Scientist: The site on this bacterial RelE/StbE family toxin, a type II toxin-antitoxin mRNA interferase, mixes exposed hydrophobic side chains with charges of both signs. How does an antibody Fv cover the greasy parts while satisfying the polar ones?

The target is: MVLYKTPSFIRAAKQLIKKNPYISNDFKNTLEKLAEDPFDAQLKTHKLKGRLFGSYACSVNYEIRIIFQLIKDDDKREKIILFEGIGTHDNVY

The starting Fv is: VH: QVQLVESGGVVVQPGGSLRLSCAASGFTSRLYYMHWVRQAPGKGLEWVSLILSYSNTTHYSDSVKGRFTISRDNSKNSLYLQMNSLRTEDTALYYCAKVDLPLTKDFYFDAWGQGTLVTVSS VL: QSVLTQPPSASGTPGQRVTISCSGSSADDLIDDANWYQHLPGTAPKLLIYSANKRASGVPDRFSGSKSGTSASLAISGLQSEDEADYYCAASGEYGAWVFGGGTKLTVL

Predicted structure:
Amino acid sequence: MVLYKTPSFIRAAKQLIKKNPYISNDFKNTLEKLAEDPFDAQLKTHKLKGRLFGSYACSVNYEIRIIFQLIKDDDKREKIILFEGIGTHDNVY
Amino acid sequence: QVQLVESGGVVVQPGGSLRLSCAASGFTSRLYYMHWVRQAPGKGLEWVSLILSYSNTTHYSDSVKGRFTISRDNSKNSLYLQMNSLRTEDTALYYCAKVDLPLTKDFYFDAWGQGTLVTVSS
Amino acid sequence: QSVLTQPPSASGTPGQRVTISCSGSSADDLIDDANWYQHLPGTAPKLLIYSANKRASGVPDRFSGSKSGTSASLAISGLQSEDEADYYCAASGEYGAWVFGGGTKLTVL
């Protein structure tokens, strides 16, 4: 898996960790699991509908979600994760 | 060399429909966003819509949501904007533009067309 | 809702240094990754600065970008008559969407 991050994701992650430093390990572990298998059962990955149609959400913990896309680059035969958003379910949806 | 050429801008009446096209060539990147950005007379640049390459993901500004539909045809290297229920405030020069998705976090519009003018008036 | 605020106009004489501000919000930190575009009538926008302070290829050294607090700035030193244009700050917002500042019309006297 090749990992791409949008500027807004990076900004939101920095703010979130600054306010909640104790989630750093959960965040790191979530990214590692996503890179191995985005559909690992512990991630609780599900497809989104509505304005975020085409994206997935997974859980960092009971409150925090990561919004991402899975993209297949057929020319390089690579699987890509694009991280687009992070925060509480009220803030990311 | 990346080139983007818009077409389809005409005069249309309020409530009408119009489809803009953007012909693309010279791309070396495979992962990118295509965008529509517009400028109304005497106004600034306004982001309108995006579509992600190799994905059905689209997003729209609130000003056009529900009325405009962005799409692409990869076999023709073309981007489209279907505009329905047109209003006088949709009068603008419409640019198509590209943002590559780099491995770095450096995002910017790296290509623009020259624009196509849409005039919505009675 | 994300907003980038610019002064509507700025001016200077040839040889002077001019700065154009772009004010954002601490809530979203958009200016951390601000772009600056030059827009001349009848042409497409031209990238000057990306990621707040990186100069685009082919852009003269007299253009520079910076940020402090919730503001980004474009500085133009050694002002020339051809610098008369509209200048926009912009940043990538949520889910790939973009936010443009209102633009600043620069007049060279």

Colleague: Every structure and binding effect here comes from prediction, not laboratory measurement. Residues are numbered sequentially along each chain.

Scientist: What does light-chain D33G do?

Colleague: It is expected to reduce affinity. D33 forms a salt bridge with target R11, whereas glycine makes no lasting contact. Light-chain D32 picks up target K14, but that apparently cannot replace the lost pairing.

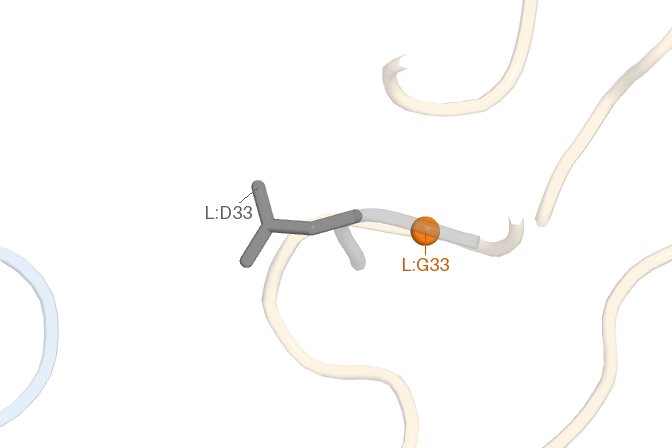
Light-chain D33G, with the old side chain gray and the new residue orange; target residues, blue in these close-ups, are too distant to appear here. Only one of the repeated predictions is pictured each time, with dashes for its possible hydrogen bonds; a bond that most other predictions lack is treated as absent in the text.

Scientist: And heavy-chain Y33K/Y54V/T57D with light-chain Y95T?

Colleague: A large predicted loss, with no reliable binding pose. Heavy-chain Y33 and Y54 only graze the target, but T57 hydrogen-bonds to target Q69, and light-chain Y95 rests against target L52, I67 and E84. Losing that ring could be costly, though no edit is isolated.

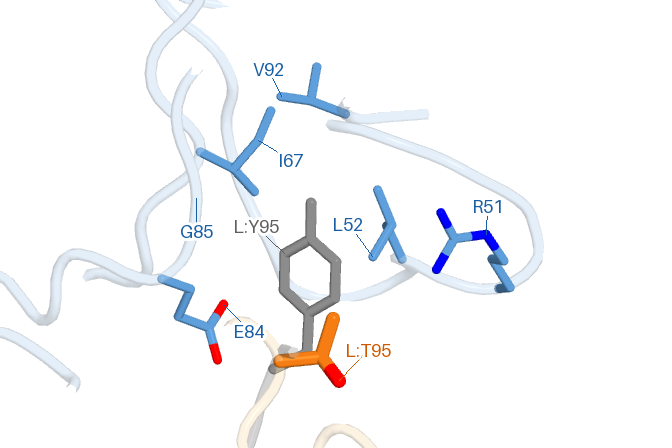
Light-chain Y95T laid onto the earlier pose, near target L52, I67, E84 and V92.

Scientist: What about heavy-chain R30D alone?

Colleague: Computed binding goes down sharply, and the pose becomes uncertain. R30 lies against target K76, a like charge, so reversal might seem helpful. But target D73 and D75 are also nearby and may repel an aspartate.

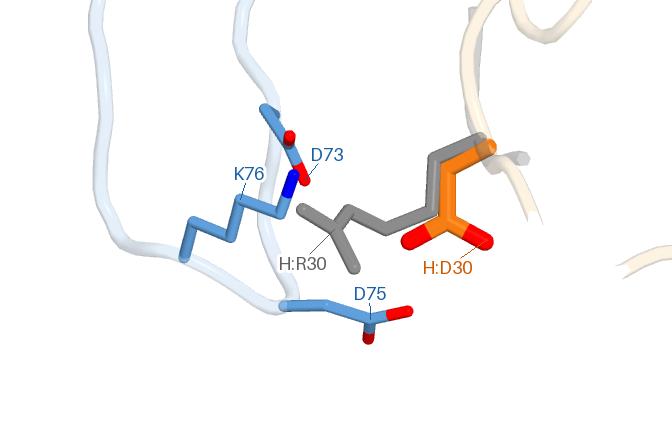
Heavy-chain R30D with target D73, D75 and K76.

Scientist: How does heavy-chain F107I with light-chain G93R fare?

Colleague: The pair is expected to reduce affinity. F107 covers target T6 and P7, while isoleucine reaches only P7. R93 keeps the backbone hydrogen bond to target S8 but brings positive charge close to R11. Thinner packing or repulsion could each be responsible.

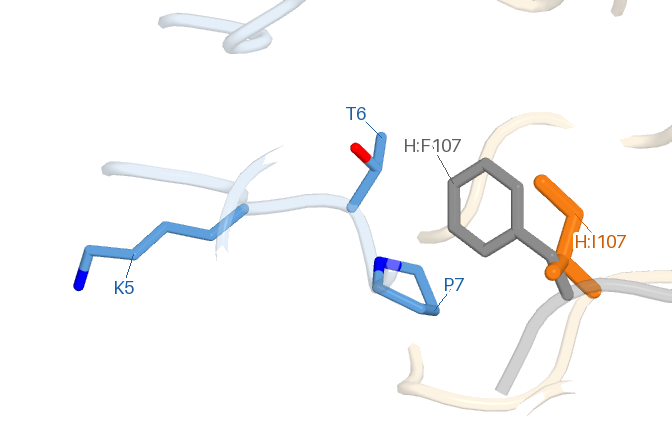
Heavy-chain F107I with target K5, T6 and P7.

Scientist: Suppose we take heavy-chain L52Q/L101Y/L103K with light-chain L30V.

Colleague: The predicted loss is large, and no dependable pose emerges. The heavy-chain leucines at 52, 101 and 103 touch target I71, L82 and Y4, respectively; light-chain L30 only brushes R11. Polar or bulkier replacements plausibly spoil that hydrophobic fit, but their effects cannot be separated.

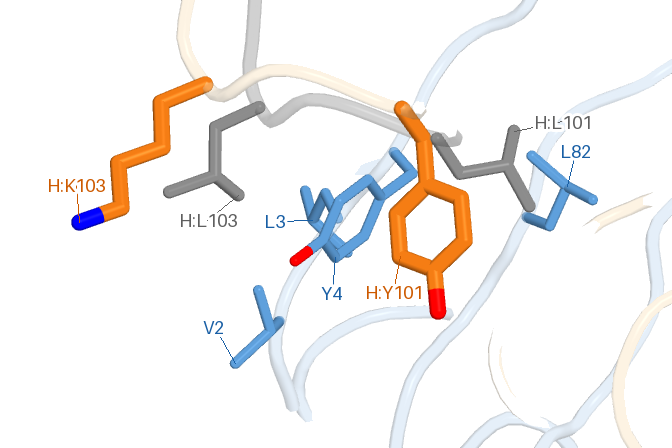
Heavy-chain L101Y/L103K laid onto the earlier pose, near target Y4 and L82.

Scientist: What happens with heavy-chain F107L and light-chain S92D?

Colleague: Computed binding is about level. The pose shifts, and L107 meets target K5 and P7 instead of T6 and P7. D92 still touches P7 but lacks serine's backbone hydrogen bond to target R11. The heavy chain gains contacts with target Y4 and L82 while T57 loses Q69, perhaps an even trade. The starting design remains the best so far.

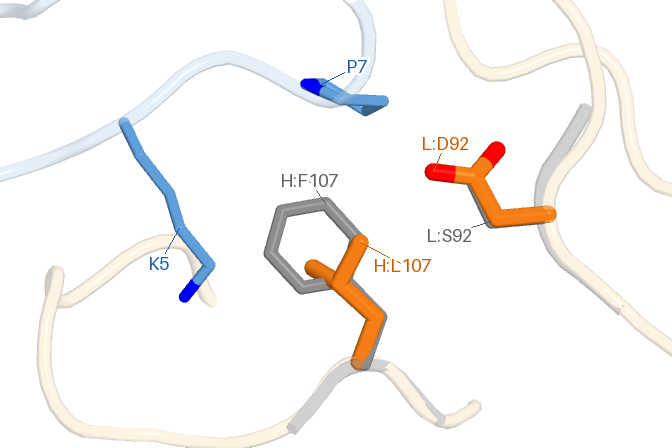
Heavy-chain F107L and light-chain S92D with target K5 and P7.

Scientist: And light-chain S92D with heavy-chain L103P?

Colleague: That gives a predicted gain and becomes the best design so far. Proline, like leucine, rests on target Y4. This time D92 keeps serine's contacts with target P7 and R11, adding a salt bridge to R11 and a hydrogen bond to the S8 backbone. The charge pairing is a likely contributor, although proline may help by stiffening its loop.

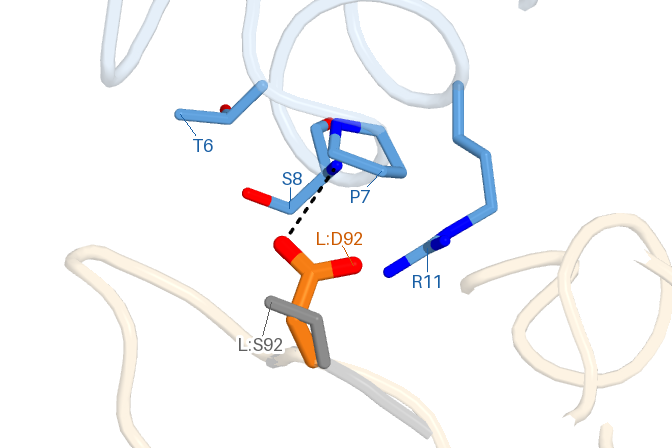
Light-chain S92D with target T6, P7, S8 and R11.

Scientist: From there, what of heavy-chain L31I with light-chain Y95R?

Colleague: Computed binding goes down. Heavy-chain position 31 moves from target D73 to I71 and I80, seemingly reasonable partners for isoleucine. R95 retains target L52 and E84 but loses tyrosine's contacts with I67 and G85, and approaches the positive R51. I suspect the arginine, though the edits come together.

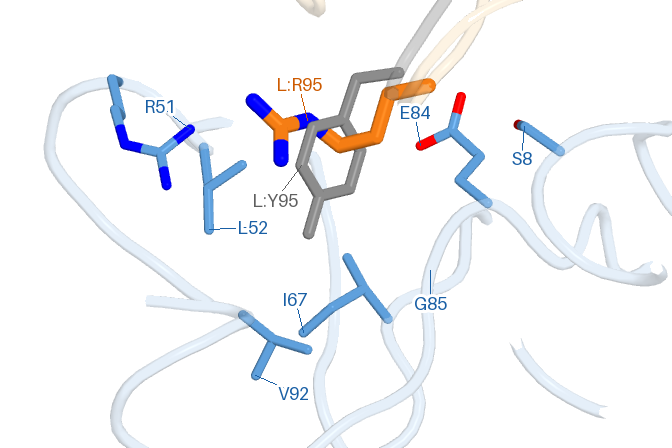
Light-chain Y95R with target R51, L52, I67, E84 and G85.

Scientist: What about light-chain Y95F?

Colleague: Predicted affinity is essentially unchanged, so tyrosine stays. Phenylalanine gives up target G85 but still covers L52, I67 and E84, and its backbone hydrogen-bonds to that of E84. In this setting, the ring seems to do most of the work.

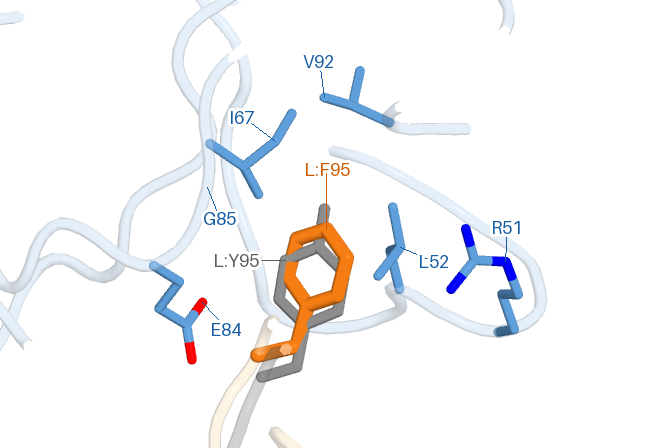
Light-chain Y95F with target L52, I67, E84 and G85.

Scientist: Does heavy-chain T57V matter?

Colleague: There is no clear predicted change, and it is not kept. Valine resembles threonine in shape and still touches target Q69, trading the hydrogen bond for contact with G54. That bond therefore looks dispensable.

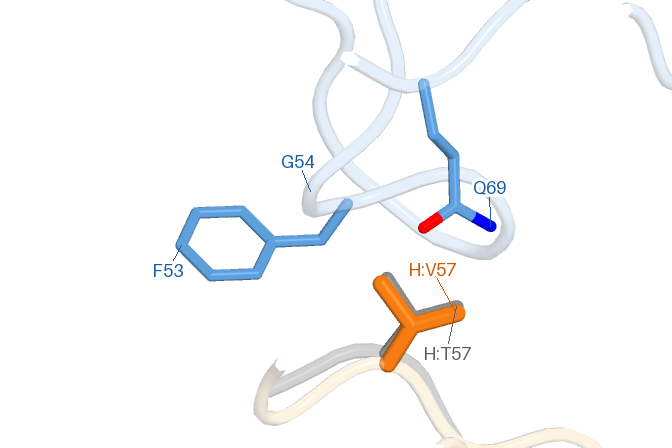
Heavy-chain T57V with target F53, G54 and Q69.

Scientist: How about heavy-chain L31I/P102Y with light-chain L30G/D92S?

Colleague: They are expected to reduce affinity greatly. Heavy-chain I31 again trades target D73 for I71 and I80, and Y102 reaches Y4, I80 and E78, which proline scarcely does. Light-chain position 30 stays marginal. S92, however, loses the salt bridge to target R11 and the contacts with P7 and S8. That may contribute, as may removing a loop proline; the added contacts do not rescue the design.

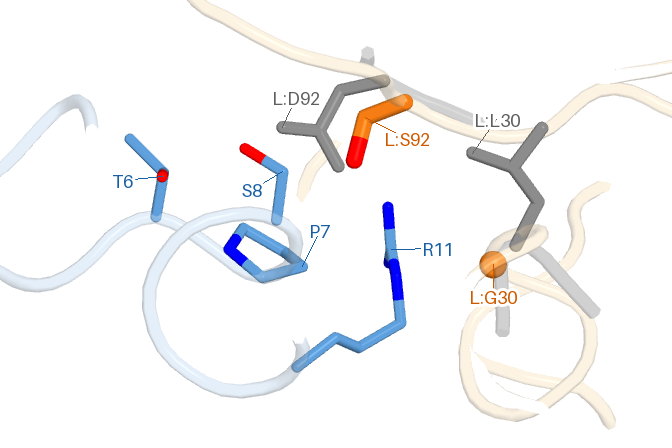
Light-chain L30G/D92S with target T6, P7, S8 and R11.

Scientist: And heavy-chain R30K with light-chain E94D?

Colleague: Computed binding holds steady, so neither is adopted. In the best design so far, R30 forms a salt bridge with target D75, and lysine preserves it. Either acid at light-chain 94 merely skims the surface around target S8. Both edits conserve charge, which fits the result.

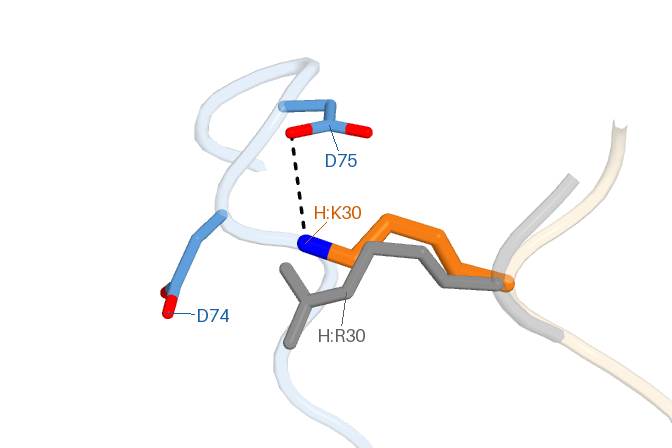
Heavy-chain R30K with target D74 and D75.

Scientist: What does light-chain E94Q do?

Colleague: It is expected to enhance affinity, and it joins L103P and S92D in the best design so far. Where glutamate makes only glancing contact, glutamine hydrogen-bonds to the backbone of target N91. An amide can donate a hydrogen bond, which a carboxylate cannot, and removing negative charge near target E84 may also help.

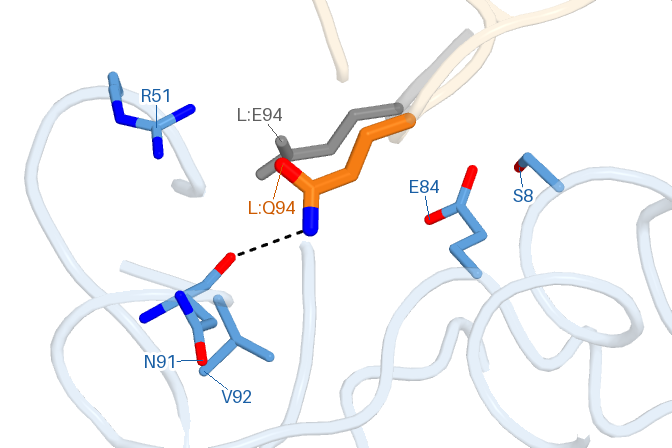
Light-chain E94Q with target S8, R51, E84, N91 and V92.

Scientist: How does light-chain Y95F fare on this background?

Colleague: Here it is a predicted loss. Y95 now hydrogen-bonds to the backbone of target V92, a contact absent from the design it was previously compared in. Phenylalanine keeps the packing but loses that bond, and neighboring Q94 lets go of target N91. The hydroxyl's value seems to depend on how the loop sits.

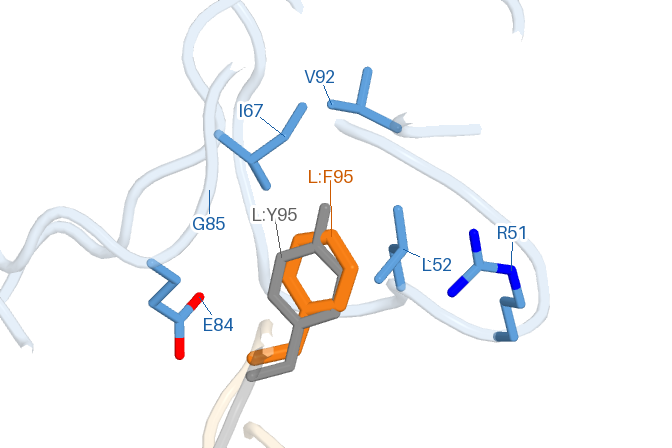
Light-chain Y95F with target L52, I67, E84, G85 and V92.

Scientist: And heavy-chain Y54F/F107L with light-chain L30I/G93L?

Colleague: Computed binding goes up, and all are kept. Heavy-chain F54 adds target Q69 to tyrosine's contact with I71, while L107 preserves the packing on T6 and P7. Light-chain I30 stays peripheral, and L93 retains the backbone bond to target S8. Light-chain Q94 switches from target N91 to the I86 backbone and settles against G85. A closer overall fit may explain the gain, but no single edit can take credit.

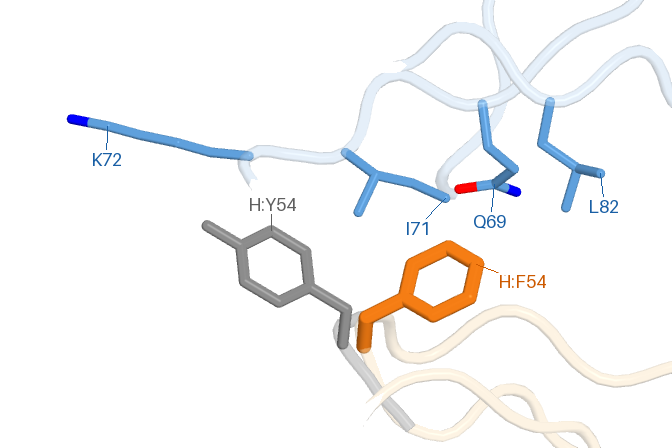
Heavy-chain Y54F with target Q69, I71, K72 and L82.

Scientist: Which design is best overall?

Colleague: That one, with a confidently modelled interface and a large predicted gain over the start. It carries heavy-chain Y54F/L103P/F107L and light-chain L30I/S92D/G93L/E94Q.

Its sequence is: VH: QVQLVESGGVVVQPGGSLRLSCAASGFTSRLYYMHWVRQAPGKGLEWVSLILSFSNTTHYSDSVKGRFTISRDNSKNSLYLQMNSLRTEDTALYYCAKVDLPPTKDLYFDAWGQGTLVTVSS VL: QSVLTQPPSASGTPGQRVTISCSGSSADDIIDDANWYQHLPGTAPKLLIYSANKRASGVPDRFSGSKSGTSASLAISGLQSEDEADYYCAADLQYGAWVFGGGTKLTVL

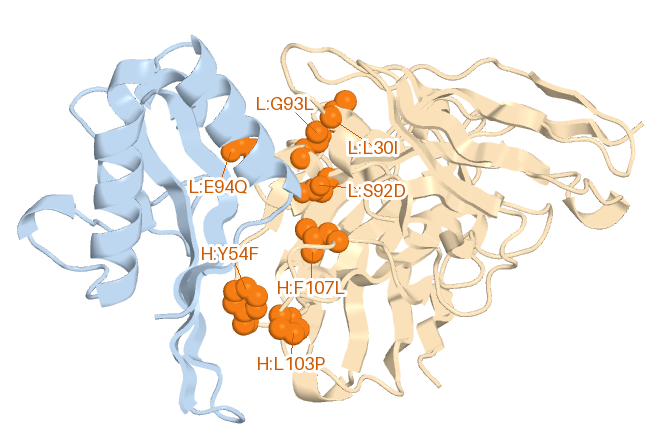
The final complex, with the target pale blue, the binder pale orange and side chains that differ from the start as orange spheres.

Scientist: So what does this target want from a binder?

Colleague: The predictions favor acidic side chains around target R11, at light-chain 33 and, with less direct evidence, 92. They favor an aromatic ring at light-chain 95 over target L52, I67 and E84, preferably tyrosine, which can reach the V92 backbone. Beside it, light-chain 94 does better as a neutral amide than as an acid.

On the heavy chain, position 30 suits arginine or lysine near target D75. The best design places hydrophobic side chains at 31 and 54 against target I71, at 101 against L82, and at 107 over T6 and P7. Position 57 accepts threonine or valine beside target Q69.

The predictions argue against stripping the acid from light-chain 33 or putting one at heavy-chain 30. More tentatively, since those edits come in groups, they disfavor positive charge near target R11 or R51 and polar replacements for the heavy chain's contacting leucines.